User: How does a small helical binder cover a greasy patch while also satisfying the charged groups around its rim? The target is a heme-binding protein from unclassified Candidatus Peregrinibacteria.

Target sequence: MLYGYLSIRNIEKPTYSVSQTLERKIEIREYAPMIVAATTVDGPYDEAVNNGFRIIADYIFGNNTSKGSIAMTSPVIQESSSSIAMTTPVLQEKNNNETFTIRFVMPSKYTMETIPKPNNVKVTLAEVPSRTIATIMFSGLWSNAKAEKYTALLGKVMDTKGYKIISNPQYARYNPPWTPPWMRLNEIWVEVSL

Starting minibinder, 79 residues: QKDKEDKKKNKKEILENLIRFFRHFIDILLGQSSPSELLKSKNWKDMLEFAKEKLKKNGFDNADEIIEEFEKILEEELR

Advisor: It has to match shape and polarity together, since burying hydrocarbon is favorable but stripping water from an unpartnered charge is costly. Here the binder's helix 1 lies across target F53 and F61 and reaches R173, with helices 3 and 4 at its flanks. All structures and outcomes here are computed, not measured.

User: The starting design is the first parent sequence. In what direction, if any, would F50L with E69R move binding?

Advisor: Sharply downward, the predictions say. Binder F50 in helix 3 rests against target A57 and D58, and binder E69 in helix 4 against target L2. The variant has no reliable modelled placement, so neither substitution can be singled out.

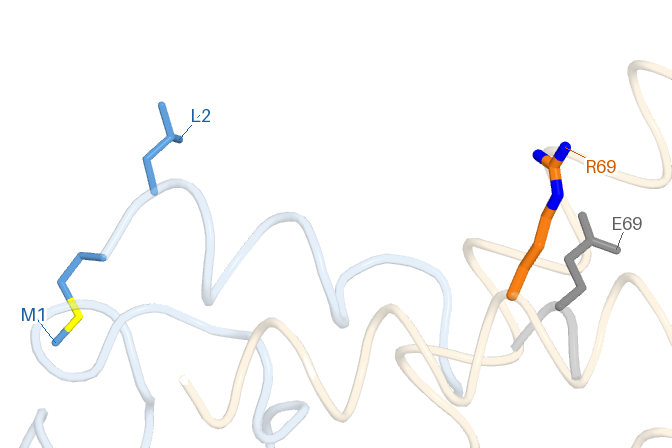
E69R near target M1 and L2, with the old side chain gray, the new one orange and target residues blue. Throughout, dashed lines are the polar contacts of just the one model drawn; the description keeps to bonds found in a majority of the models.

User: What impact do R23T and L30Y, in helix 1, have on binding strength?

Advisor: Predicted strength decreases. Binder position 23 trades target P177 for W178, while position 30 goes from grazing target L141 and R184 to no lasting contact. Binder H24 also loses target F53. The paired changes leave the cause uncertain.

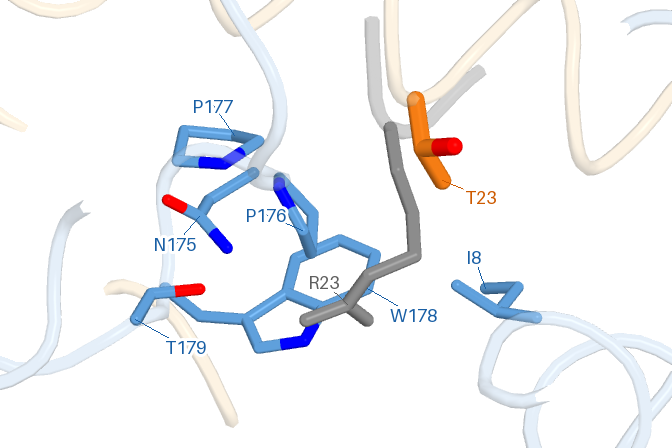
R23T beside target P176, P177 and W178.

User: Does I28V, also in helix 1, represent an improvement?

Advisor: No, a large predicted regression. Binder I28 nestles against target V49 and F53, and with valine the complex cannot be placed confidently. Only a methylene group is removed, which suggests this hydrophobic spot needs filling.

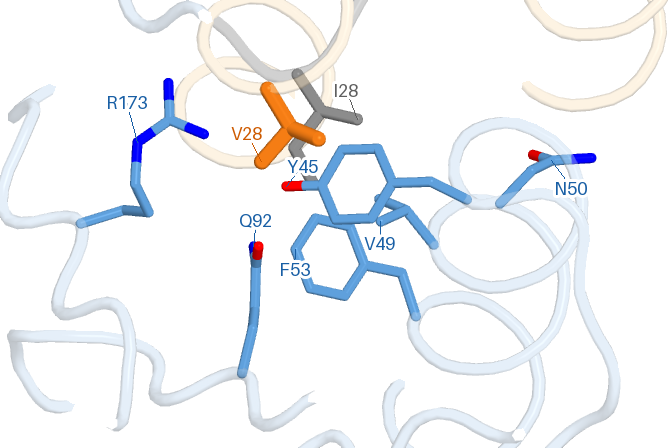
I28V near target V49 and F53.

User: Does R23G make it bind better?

Advisor: Yes, predicted binding goes up, and this becomes the parent sequence. The arginine leans on target P177, whereas glycine only skims P176, P177 and W178. Binder I19 now reaches target W178, and binder F21 adds target I60 and M86. Removing the side chain may let helix 1 settle closer.

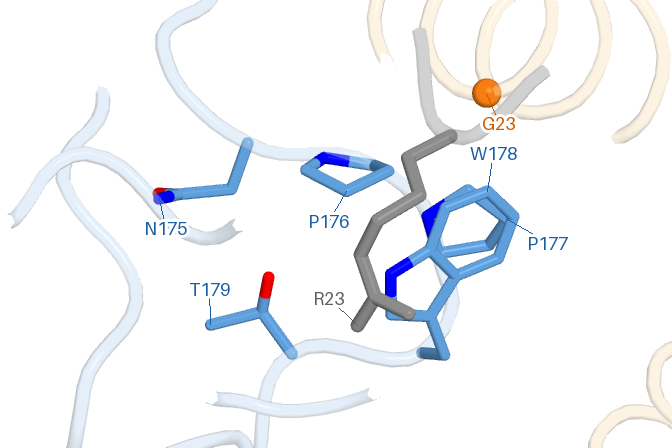
R23G beside target P176, P177 and W178.

User: Would E16P with D27E, both in helix 1, make the binder better?

Advisor: Probably not; it looks worse. Binder E27 keeps the aspartate's links to target R173 and adds R184, P176 and P177. Binder position 16 shifts from target L6 to Y5. Proline lacks the amide hydrogen a helix uses, so it is a plausible culprit, though untested alone.

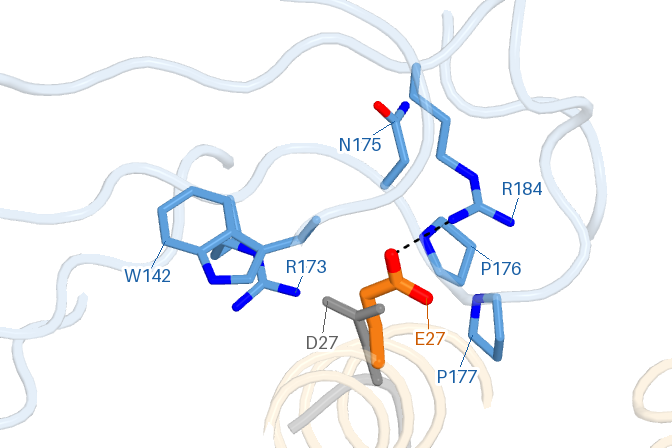
D27E among target R173, P176, P177 and R184.

User: If D46G were built, would it beat the parent sequence?

Advisor: Probably not; they come out about even. Binder position 46, in helix 3, only brushes target R54 with either residue, so its carboxylate appears to contribute little. The parent sequence stays.

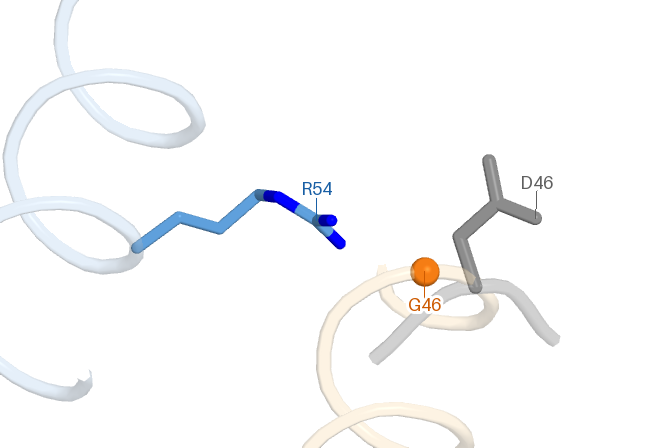
D46G near target R54.

User: Which way would N43H, in helix 3, move binding?

Advisor: Downward, by prediction. Binder N43 is marginally in touch with target N50 and R54, while histidine sits against N50. Binder Q32 also gains a hydrogen bond to target N144. These added contacts don't explain the decline.

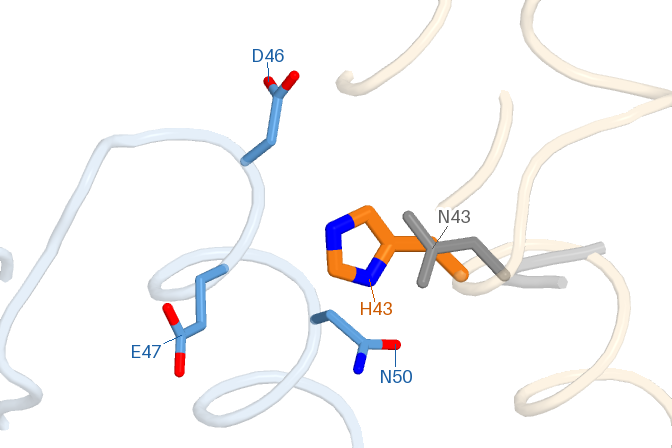
N43H near target D46, E47 and N50.

User: What is the impact of R20H in helix 1?

Advisor: Computed binding strength increases, giving a new parent sequence. The arginine contacts target L6 and I11 and hydrogen-bonds to the S7 backbone. Histidine bonds to the target Y5 backbone instead and lies against I8 and I11. Binder L15, I66 and E69 gain contacts with target L2, so the compact ring may help seat the target's N-terminal segment.

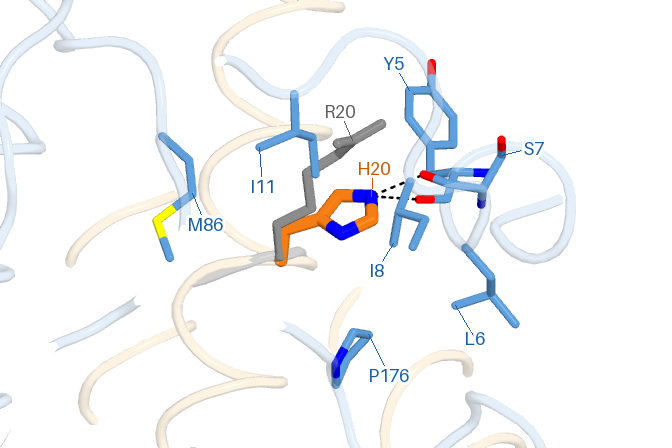
R20H among target Y5, L6, S7, I8 and I11.

User: Is K12E an improvement?

Advisor: No; predicted binding is neither better nor worse, and it isn't kept. Binder position 12, in helix 1, hardly reaches target Y5 with either charge. A salt bridge appears between binder E16 and target R9, without evident benefit.

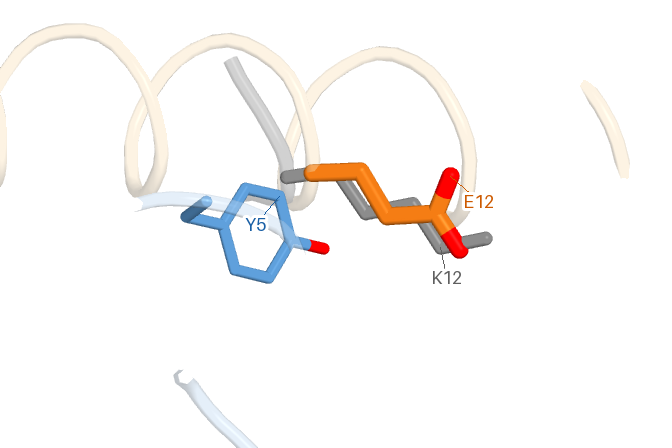
K12E near target Y5.

User: Does D27E with G31D, in helix 1, make it bind better?

Advisor: Yes, modelled binding rises, and both are carried forward. Binder E27 keeps target P176, P177 and the R184 salt bridge but gives up R173. Binder G31 merely grazes target W142, whereas D31 pairs with R173 and hydrogen-bonds to Y45. Giving each arginine its own carboxylate may be the advantage, although neither substitution is isolated.

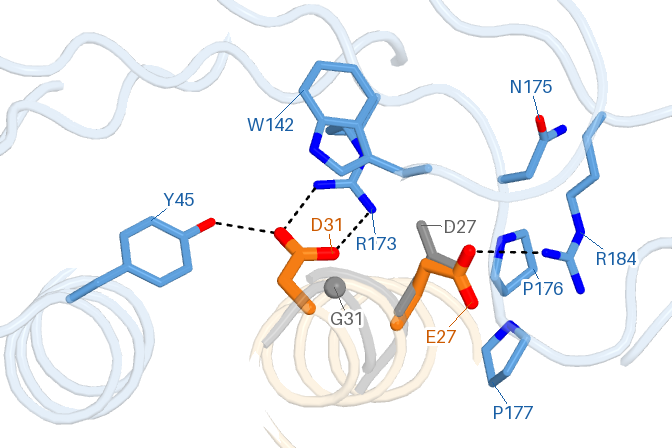
D27E and G31D near target Y45, R173 and R184.

User: Would F25Q with I28F make the binder better?

Advisor: Probably, yes; the pair is predicted to improve binding and joins the parent sequence. Binder F25 in helix 1 lies against target N50, F53 and R54; glutamine keeps F53 and hydrogen-bonds to N50. Binder F28 retains the isoleucine's contacts with target V49, F53, Q92 and R173 and adds V90. Fuller filling would fit the valine result, but the polar bond could matter too.

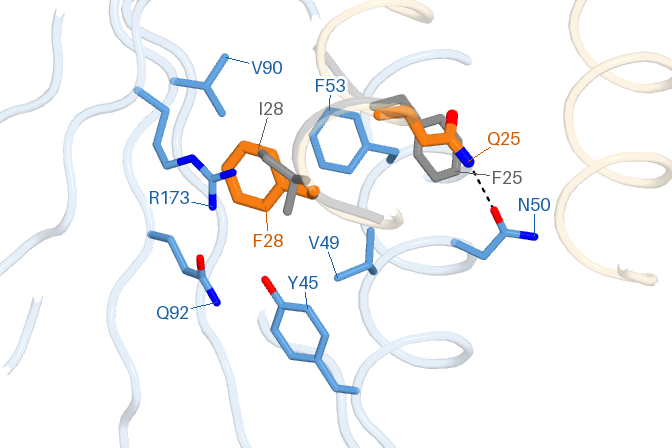
I28F and F25Q near target V49, N50, F53 and V90.

User: Would a variant with F28Y and I73W beat the parent sequence?

Advisor: Probably not; it is expected to fall short. Binder Y28 touches the same target residues as phenylalanine. In helix 4, binder position 73 leaves target L2 and Y3 for M1 and W178, and binder K12, L15 and E16 lose target Y5. Either a poorly accommodated hydroxyl or the bulky tryptophan could be responsible.

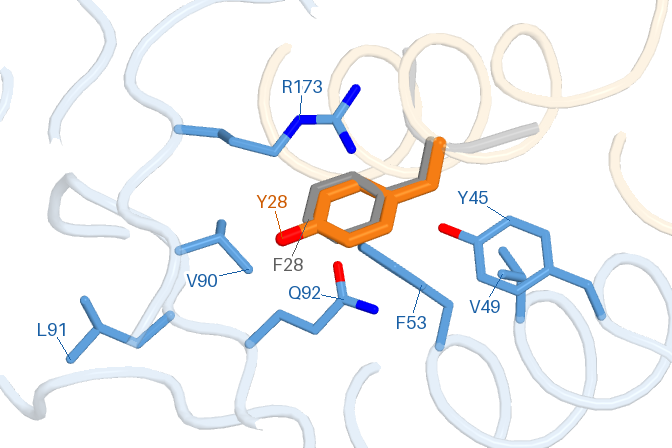
F28Y among target V49, F53, V90, Q92 and R173.

User: In what direction would F50M with E69D move binding?

Advisor: Downward, in the predictions. Binder M50 keeps target R54 and A57 but loses D58. Binder E69 touches target M1 and L2 and hydrogen-bonds to the L2 backbone, while aspartate holds none of these, perhaps being too short. Binder E76 also loses its bond to target Y3.

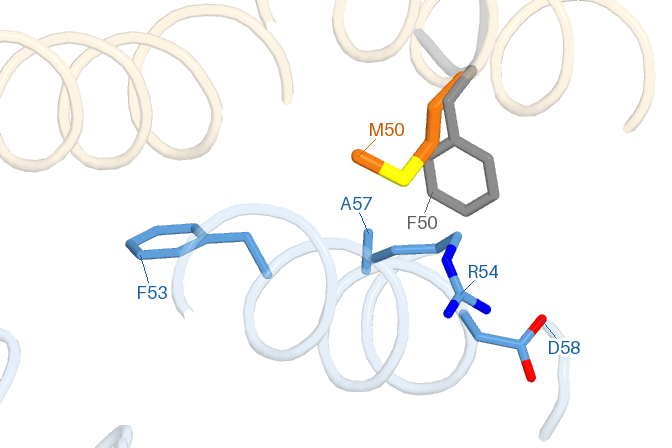
F50M near target R54, A57 and D58.

User: How do L15F and F22V, in helix 1, affect binding strength?

Advisor: It is predicted to decrease. Binder L15 fits against target L2 and Y5, whereas phenylalanine moves to Y3, and binder K12, E16 and H20 lose their links to target Y5. Binder position 22 loses its faint touch on target A57 and F61. The larger ring at 15 may displace the target's N-terminal helix, though valine could contribute.

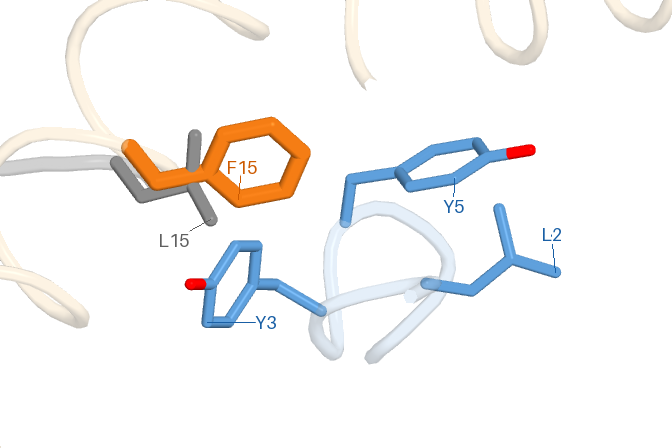
L15F near target L2, Y3 and Y5.

User: Does F50H with K54I, in helix 3, represent an improvement?

Advisor: Yes, a predicted improvement, and both are kept. Binder H50 stays against target R54, leaves A57 and hydrogen-bonds to D58. Binder position 54 gives up its salt bridge to target D58, while isoleucine covers A57 and F61. Binder E53 also pairs with target R54. The two positions seem to swap polar and hydrophobic duties, so the credit is shared.

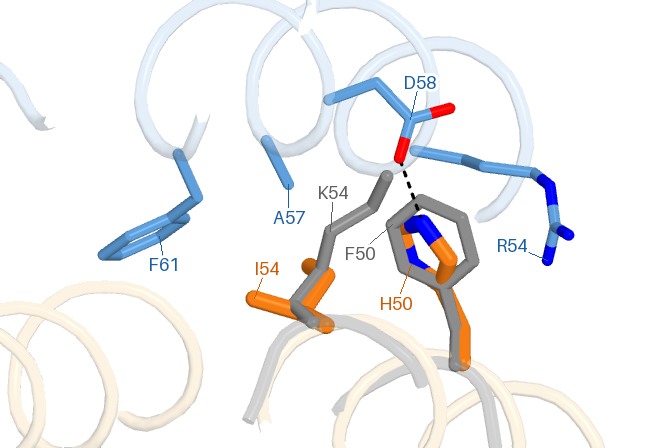
F50H and K54I near target R54, A57, D58 and F61.

User: Does N43F with W44F, in helix 3, make it bind better?

Advisor: No, predicted binding stays about the same, so neither is kept. Binder N43 by now touches target D46 and hydrogen-bonds to N50. Phenylalanine loses the side-chain bond, keeps the backbone one and adds target E47, possibly an even trade. Binder position 44 stays clear of the target either way.

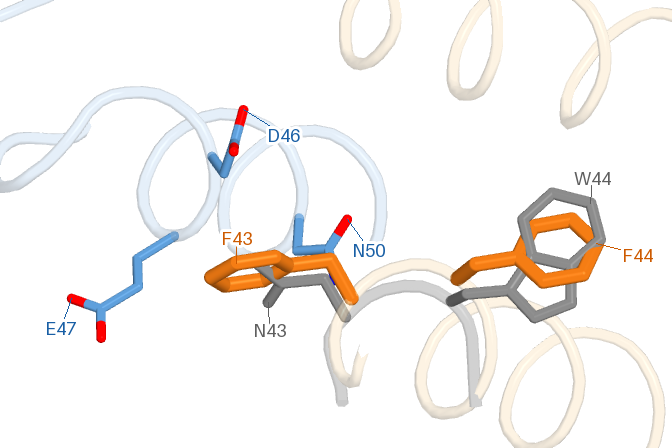
N43F and W44F with target D46, E47 and N50.

User: Which design is best overall?

Advisor: The one carrying R20H, R23G, F25Q, D27E, I28F, G31D, F50H and K54I. It is predicted to bind far better than the start, with a confidently modelled interface.

Its sequence: QKDKEDKKKNKKEILENLIHFFGHQIEFLLDQSSPSELLKSKNWKDMLEHAKEILKKNGFDNADEIIEEFEKILEEELR

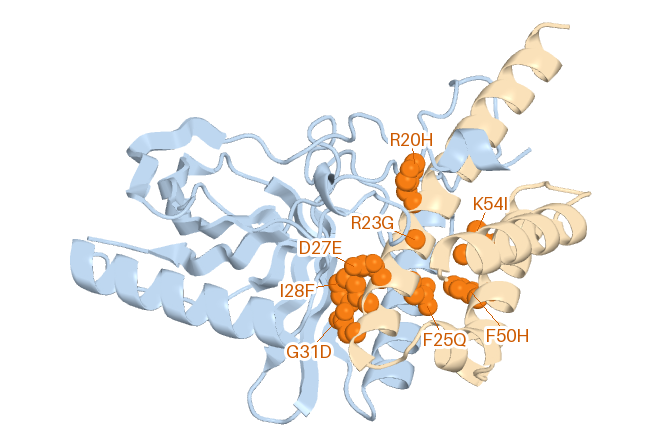
The final complex, with the target pale blue, the binder pale orange and side chains that differ from the start as orange spheres.

User: So what does this target want from a binder?

Advisor: The predictions favor a hydrophobic center on helix 1, with binder F21 against target F53, A57 and F61, and binder F28 filling the space by target V49 and V90. Binder I54 extends the cover over target F61. They also favor glycine at binder position 23, beside the target's prolines, and histidine at 20, near target I11.

Around the rim, the favored designs supply matched polar partners: binder E27 and D31 for target R184 and R173, binder Q25 for target N50, and binder H50 for target D58. Binder L15, E69 and I73 hold the target's N-terminal helix.

The clearest thing to avoid is shrinking binder position 28. Proline at 16, larger rings at 15 or 73, and replacing E69 are suspect, but only from paired substitutions. Histidine at 43 is disfavored despite its added contacts, so a new contact alone is no assurance of better predicted binding.